Student: The target is antibiotic biosynthesis monooxygenase, or possibly one domain of it: MNKPTQTAKPYYRIDSFLVPVAARTEFLARVHETHAVLRQQDGFRQDFIVEQHLDEAKLTIVTVAEWDNEDVVANARKQVQVLHAKNNFDPQQFFARLGIKAEMGNYRPVAE

The starting design is this minibinder: SISKEKLREAISYFEKYFEARKNGAEYKVYSEYFFNAVDILSGYSPSFFNAAWKYYMIDKDKIAKKFYNFAVKKLKQ

In silico complex, binder last:
């Protein structure tokens, strides 16, 4: 396993999900499965999966994946696609079925 | 840089994606067409993979159409 020596500014994938409480367990199972694949990829640094309960019906889940650079993220995404294809898993259909709203983004560190 | 031959190949993969979607193919089948096309377009920038990853999970037909139109426009240049 290659542990990164931090030699360049990292690249972040940060996703925010509005999740019905009834969907929490099923959604998190898929998140953990995906992040297990991410952790195996070259250039992966660390991840965080956090939640905030908004009310009795809904919660926010935020996932963070930290990478060496933008280029290594493309390969990691390919491996997630392989997992999804193997399982015949359509993430768009999954989000629609569970009533999940997602905002996904790629981020660079703030200078200064 | 991407050759015209590679651009035609990417366009062909997007066309296979749309046909597979129209015919009710399984995710396993049509997602491979989509990402094969995206892999080719990544020759311009890794930004294509990152955008595909974001939007394919939200609205796959919309992003496929946008990338298809981009490839067709580039082929004409």
């Amino acid at each position: 396993m290659n542990k990164p020596t931090q030699t360049a500014k990292p690249y972040y994938r940060i996703d925010s999900f509005l999740v019905p409480v009834a969907a929490r367990t099923e959604f998190l199972a898929r998140v953990h499965e995906t992040h297990a694949v991410l952790r195996q990829q070259d250039g992966f640094r660390q991840d965080f999966i956090v939640e905030q309960h908004l009310d009795e019906a809904k919660l926010t889940i935020v996932t963070v994946a930290e990478w060496d650079n933008e280029d290594v993220v493309a390969n990691a995404r390919k491996q997630v696609q392989v997992l999804h294809a193997k399982n015949n898993f359509d993430p768009q259909q999954f989000f629609a079925r569970l009533g999940i709203k997602a905002e996904m983004g790629n981020y660079r560190p703030v200078a200064e | 840089s991407i050759s015209k031959e590679k651009l035609r190949e990417a366009i062909s993969y997007f066309e296979k994606y749309f046909e597979a979607r129209k015919n009710g193919a399984e995710y396993k089948v049509y997602s491979e067409y989509f990402f094969n096309a995206v892999d080719i377009l990544s020759g311009y920038s890794p930004s294509f993979f990152n955008a595909a990853w974001k939007y394919y999970m939200i609205d796959k037909d919309k992003i496929a159409k946008k990338f298809y139109n981009f490839a067709v426009k580039k082929l004409k240049q």

Every structure and outcome here is predicted, not measured.

The first trial puts proline in place of Asn50, which hydrogen-bonds from the binder's third helix to the target's Glu70. What happens?

Tutor: The variant is predicted to bind worse than the starting design. The hydrogen bond is gone, and proline only grazes the target's Arg77. Lacking a backbone amide hydrogen, it may also disturb the helix.

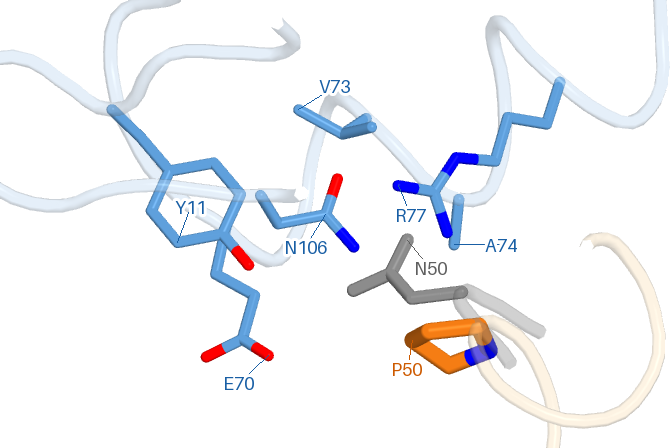
Proline in place of binder Asn50 near the target's Glu70 and Arg77, with the old side chain gray, the new one orange and target residues blue. These views use one predicted model apiece and draw its polar contacts as dashes; the text goes by what most predictions agree on, which may be fewer bonds.

Student: Phe35, in the binder's second helix, rests against the target's Gln81. What about glutamine in its place?

Tutor: That ranks worse, and the model cannot place the binder with confidence. A broad ring probably covers the target's Gln81 better than a flexible, polar side chain does.

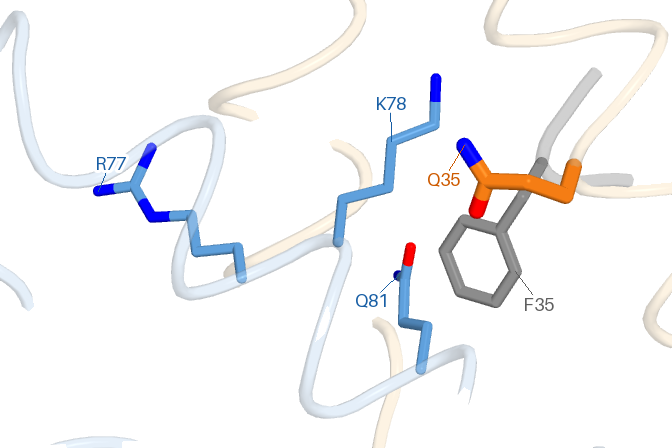
Glutamine in place of binder Phe35, with the target's Arg77, Lys78 and Gln81.

Student: And arginine in place of Glu26, a binder loop residue that brushes the target's Asn88?

Tutor: Predicted binding is reduced, with no reliable bound arrangement. Such a light contact hardly explains it, though reversing the charge might unsettle the loop.

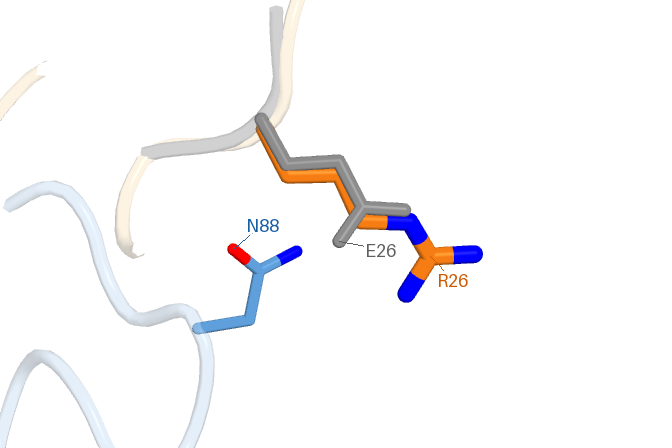
Arginine in place of binder Glu26, beside the target's Asn88.

Student: Lys54, in the binder's third helix, lies against the target's Met104 and hydrogen-bonds to its backbone. Suppose we have arginine in place of Lys54?

Tutor: Predicted binding is essentially unchanged, so lysine stays. Arginine makes the same contacts, as one might expect of another long, positive side chain. Elsewhere, binder Ser31 gains a hydrogen bond to the target's Gln81, while binder Tyr27 and Lys60 give up some contacts.

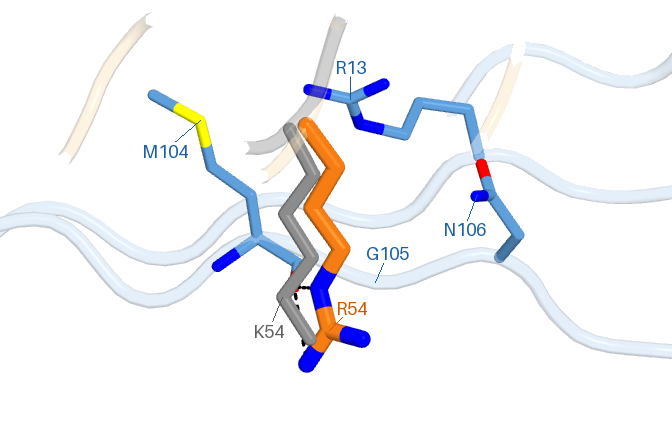
Arginine in place of binder Lys54, with the target's Arg13, Met104, Gly105 and Asn106.

Student: Tyr27, in the binder's second helix, nestles against the target's His84, Ala85 and the loop from Asn88 to Pro91, with a backbone hydrogen bond to Asn88. How does lysine in its place fare?

Tutor: It is far less likely to bind, by the model, and has no dependable docked position. The flat ring probably fills this stretch of surface in a way that a slender, charged chain cannot.

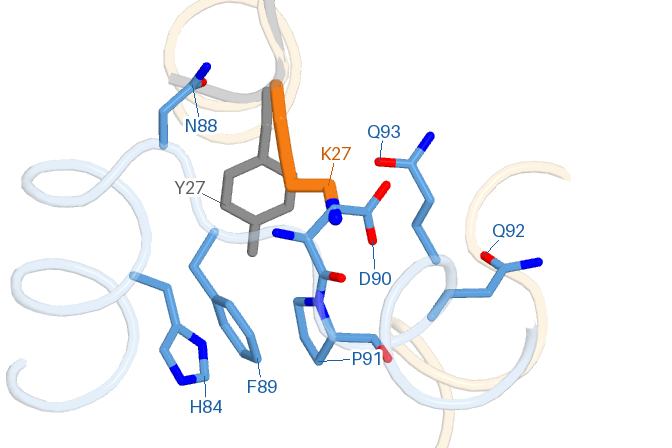
Lysine in place of binder Tyr27, overlaid on the earlier design's pose, with the target's His84 and Asn88 through Gln93.

Student: Its binder neighbor Lys28 touches the target's Ala85 and makes a backbone hydrogen bond with Asn88. What does leucine in place of Lys28 do?

Tutor: It is predicted to be very harmful, and the binder's placement becomes uncertain. Leucine keeps a hydrophobic surface, so lysine's reach or positive charge may be what matters.

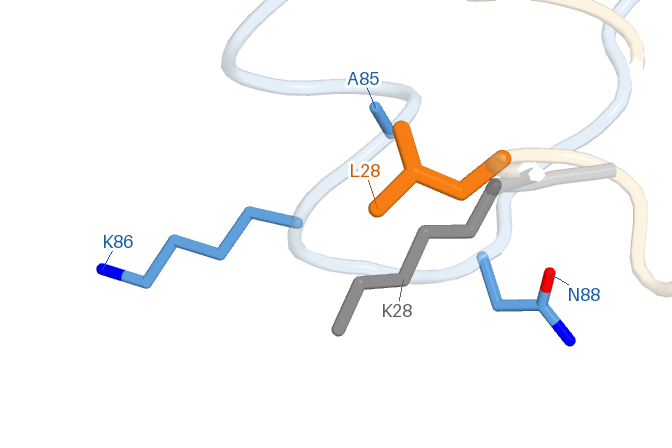
Leucine in place of binder Lys28, overlaid on the earlier design's pose, with the target's Ala85, Lys86 and Asn88.

Student: What about glutamate in place of that same Lys28, against the target's Ala85 and Asn88?

Tutor: This ranks far worse too, again without a trustworthy complex. Both replacements shorten the side chain and remove its positive charge, so we cannot tell which loss counts.

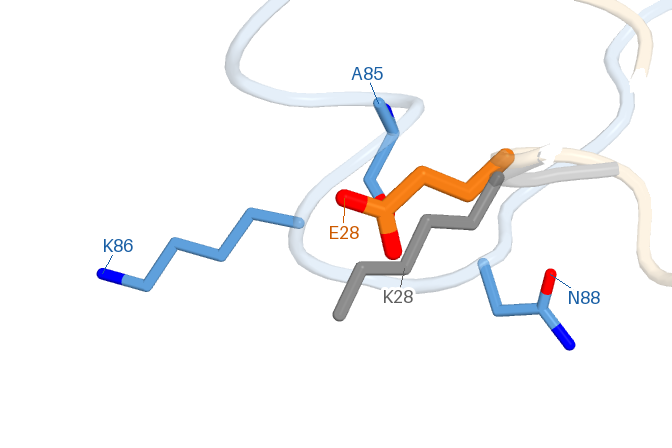
Glutamate in place of binder Lys28, overlaid on the earlier design's pose, with the target's Ala85, Lys86 and Asn88.

Student: Ile58, at the end of the binder's third helix, makes a backbone hydrogen bond with the target's Gln92. What if glycine takes its place?

Tutor: The design is predicted to bind worse, and the model settles on no convincing position for it. Glycine could make the same backbone bond, so the missing side chain or a looser helix end is the likelier cause.

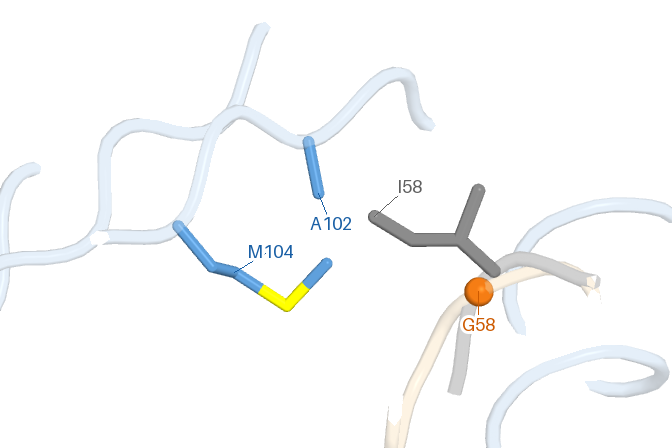
Glycine in place of binder Ile58, with the target's Ala102 and Met104.

Student: Trp53, in the binder's third helix, leans on the target's Arg13 and Arg77. How about leucine in place of Trp53?

Tutor: Predicted binding is improved, and this becomes the best design so far. Leucine keeps contact with the target's Arg77 and lets go of Arg13. A smaller side chain that favors helices may sit more comfortably here, though the contacts alone don't explain the gain.

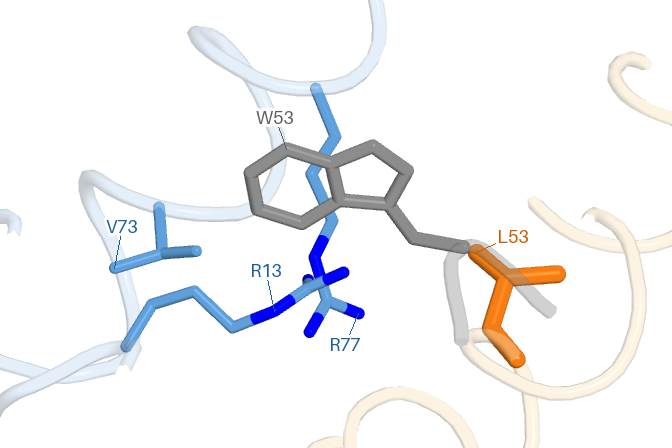
Leucine in place of binder Trp53, with the target's Arg13, Val73 and Arg77.

Student: Carrying Leu53 forward, what about glutamine in place of binder Ile58, with its backbone hydrogen bond to the target's Gln92?

Tutor: That ranks far worse than the best design so far, even though the hydrogen bond survives. Together with glycine, it suggests that isoleucine's hydrophobic bulk matters.

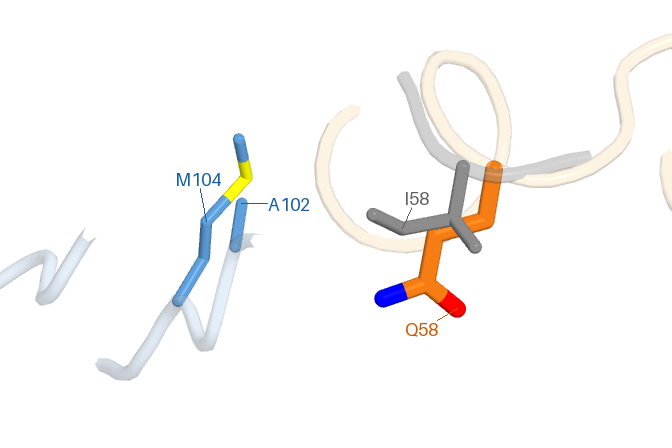
Glutamine in place of binder Ile58, with the target's Ala102 and Met104.

Student: Asp59, in the binder loop just beyond, makes only glancing contact with the target's Gln92. And proline in its place?

Tutor: The model finds binding much less likely and gives no firm placement. Proline restricts the backbone, which could displace binder Ile58 and Lys60 on either side, both hydrogen-bonded to the target's Gln92.

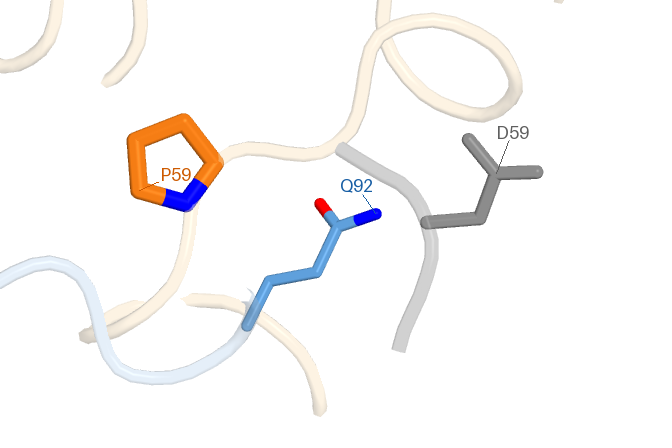
Proline in place of binder Asp59, overlaid on the earlier design's pose, beside the target's Gln92.

Student: In the best design so far, binder Asn50 makes a backbone hydrogen bond with the target's Arg77. What happens with tryptophan in place of Asn50?

Tutor: Predicted binding is sharply reduced, and where the binder sits is unclear. The large ring may crowd this spot. Since proline also ranks worse, the position seems to prefer a small polar residue with an ordinary backbone.

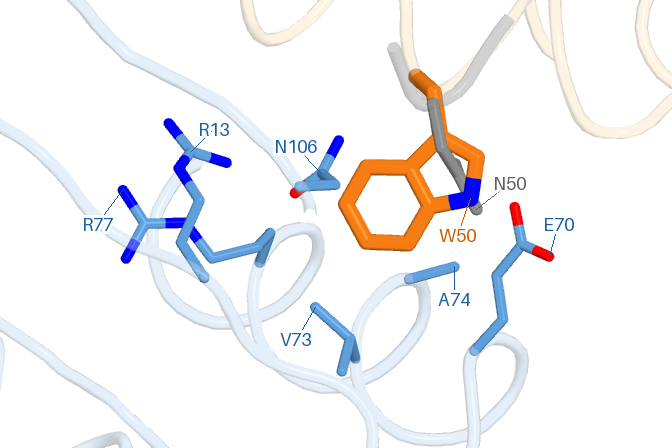
Tryptophan in place of binder Asn50, with nearby target residues including Arg13, Glu70 and Arg77.

Student: Ser47, early in the binder's third helix, just skims the target's Glu70. What about histidine in its place?

Tutor: It is predicted to be harmless but no real help, so serine stays. Histidine lies against the target's Glu70 and hydrogen-bonds to it. That bond may do little more than replace the ones both side chains would make with water.

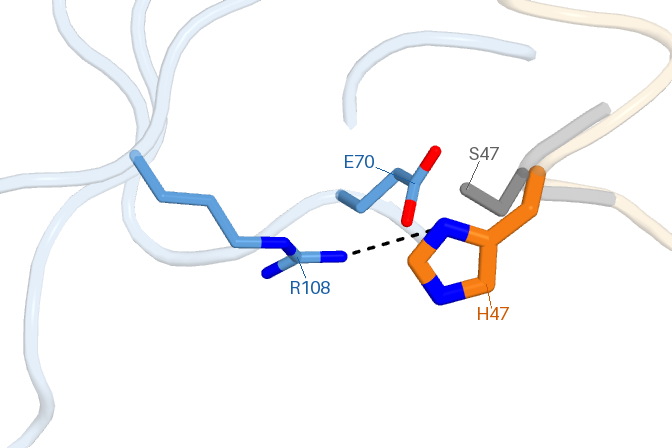
Histidine in place of binder Ser47, with the target's Glu70 and Arg108.

Student: Back to the binder loop that brushes the target's Asn88: how does tyrosine in place of Glu26 do?

Tutor: It is predicted to bind far worse, with no well-defined complex. Arginine and tyrosine both add bulk and remove the negative charge. Either change could matter, and the faint original contact doesn't tell us which.

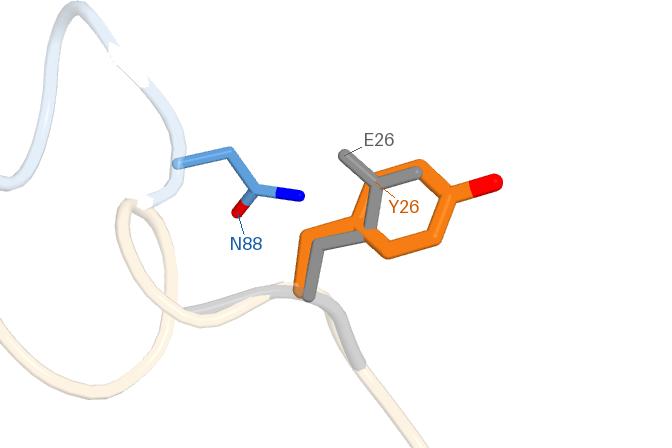
Tyrosine in place of binder Glu26, overlaid on the earlier design's pose, beside the target's Asn88.

Student: Tyr30, in the binder's second helix, hydrogen-bonds to the target's Asp90. What does phenylalanine in place of Tyr30 give?

Tutor: It ranks better, so Phe30 joins Leu53 in the best design so far. Without the hydroxyl, the hydrogen bond disappears and the ring only grazes the target's Asp90. The bond seems dispensable, perhaps because it never repays the cost of shedding water, but the contacts leave the gain unexplained.

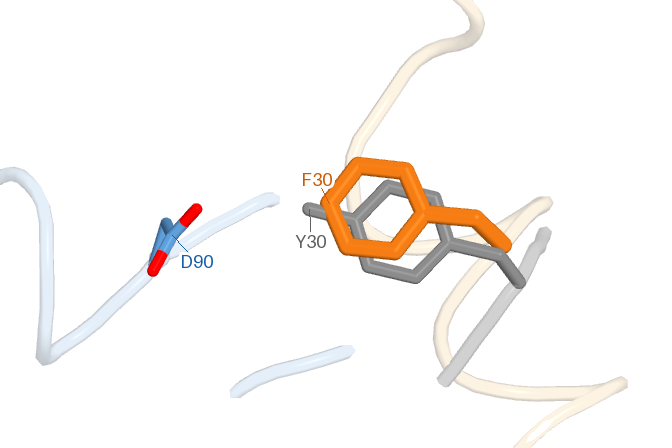
Phenylalanine in place of binder Tyr30, beside the target's Asp90.

Student: Binder Ile58 now rests on the target's Ala102 and Met104, besides its backbone hydrogen bond with Gln92. What about arginine in its place?

Tutor: Predicted binding is greatly reduced. The backbone bond persists, but the contacts with the target's Ala102 and Met104 vanish. Binder Lys54 also loses its packing with Met104, and contacts shift around binder Tyr27, Lys28 and Lys60. Glycine, glutamine and arginine all point toward a need for a hydrophobic side chain over this patch.

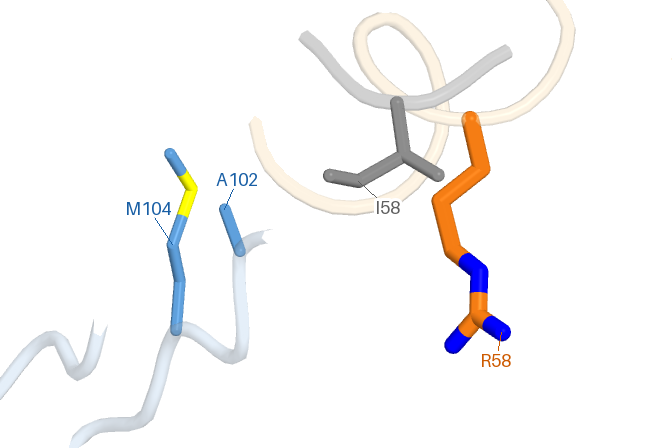
Arginine in place of binder Ile58, with the target's Ala102 and Met104.

Student: And leucine in place of binder Phe30, which lightly touches the target's Asp90?

Tutor: The two rank about the same, and phenylalanine stays. Leucine has no lasting contact with the target. Binder Tyr56 gains contacts with the target's Gln81, His84 and Pro91, while binder Tyr27 loses the target's Pro91 and Lys28 loses Ala85. Position 30 seems to need neither a ring nor a direct contact.

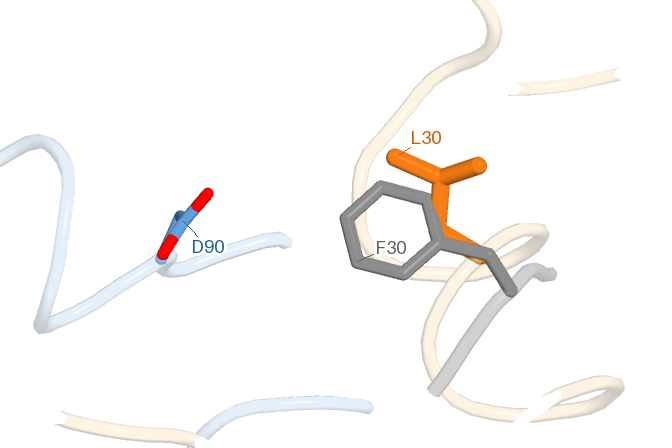
Leucine in place of binder Phe30, beside the target's Asp90.

Student: Phe49, in the binder's third helix, starts out against the target's Ala74, Arg77 and Lys78, but by now only brushes Arg77. What happens with leucine in its place?

Tutor: The design is more likely to bind, by the model, and the replacement is kept. Leu49 itself makes no consistent target contact, but binder Leu53 now reaches the target's Ala74 and Lys78. Trimming the ring may let Leu53, a helical turn away, settle against that helix of the target.

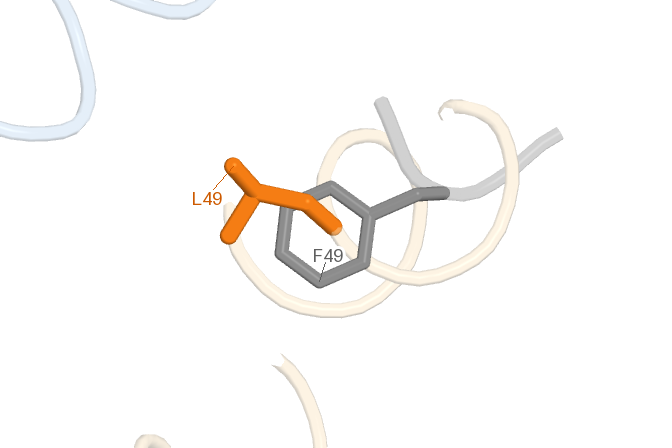
Leucine in place of binder Phe49, with no target residue close enough to be drawn.

Student: Which design is best overall?

Tutor: The one combining Phe30, Leu49 and Leu53. It ranks far better than the start, and its interface is predicted with confidence. Its sequence is: SISKEKLREAISYFEKYFEARKNGAEYKVFSEYFFNAVDILSGYSPSFLNAALKYYMIDKDKIAKKFYNFAVKKLKQ

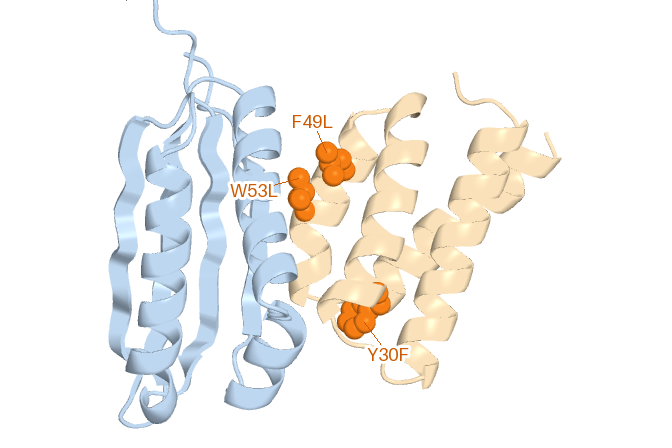
The whole final complex, with the target pale blue, the binder pale orange and the side chains that differ from the start as orange spheres.

Student: So what does this target want from a binder?

Tutor: The predictions favor an aromatic ring at binder position 27, spread over the target's His84, Ala85 and the loop from Asn88 to Pro91, with Glu26 and Lys28 retained beside it. They also favor a ring at binder position 35 against the target's Gln81.

Along the binder's third helix, they favor moderately sized hydrophobic side chains: leucine at 49, leucine at 53 against the target's Ala74, Arg77 and Lys78, and isoleucine at 58 over Met104. Lysine and arginine serve about equally at binder position 54, as do phenylalanine and leucine at 30.

Other binder residues contribute contacts but are never replaced, so their importance is untested. Tyr56 meets the target's Gln81, His84 and Pro91, and Met57 meets its Pro91, Phe95 and Met104. Binder Asp39 and Lys60 form salt bridges with the target's Lys78 and Asp90, respectively.

In the binder, the predictions argue against proline at 50 or 59, tryptophan at 50, and glycine or polar side chains at 58. They give little reason to chase hydrogen bonds for their own sake, since adding one at 47 makes no clear difference and removing one at 30 is predicted to help.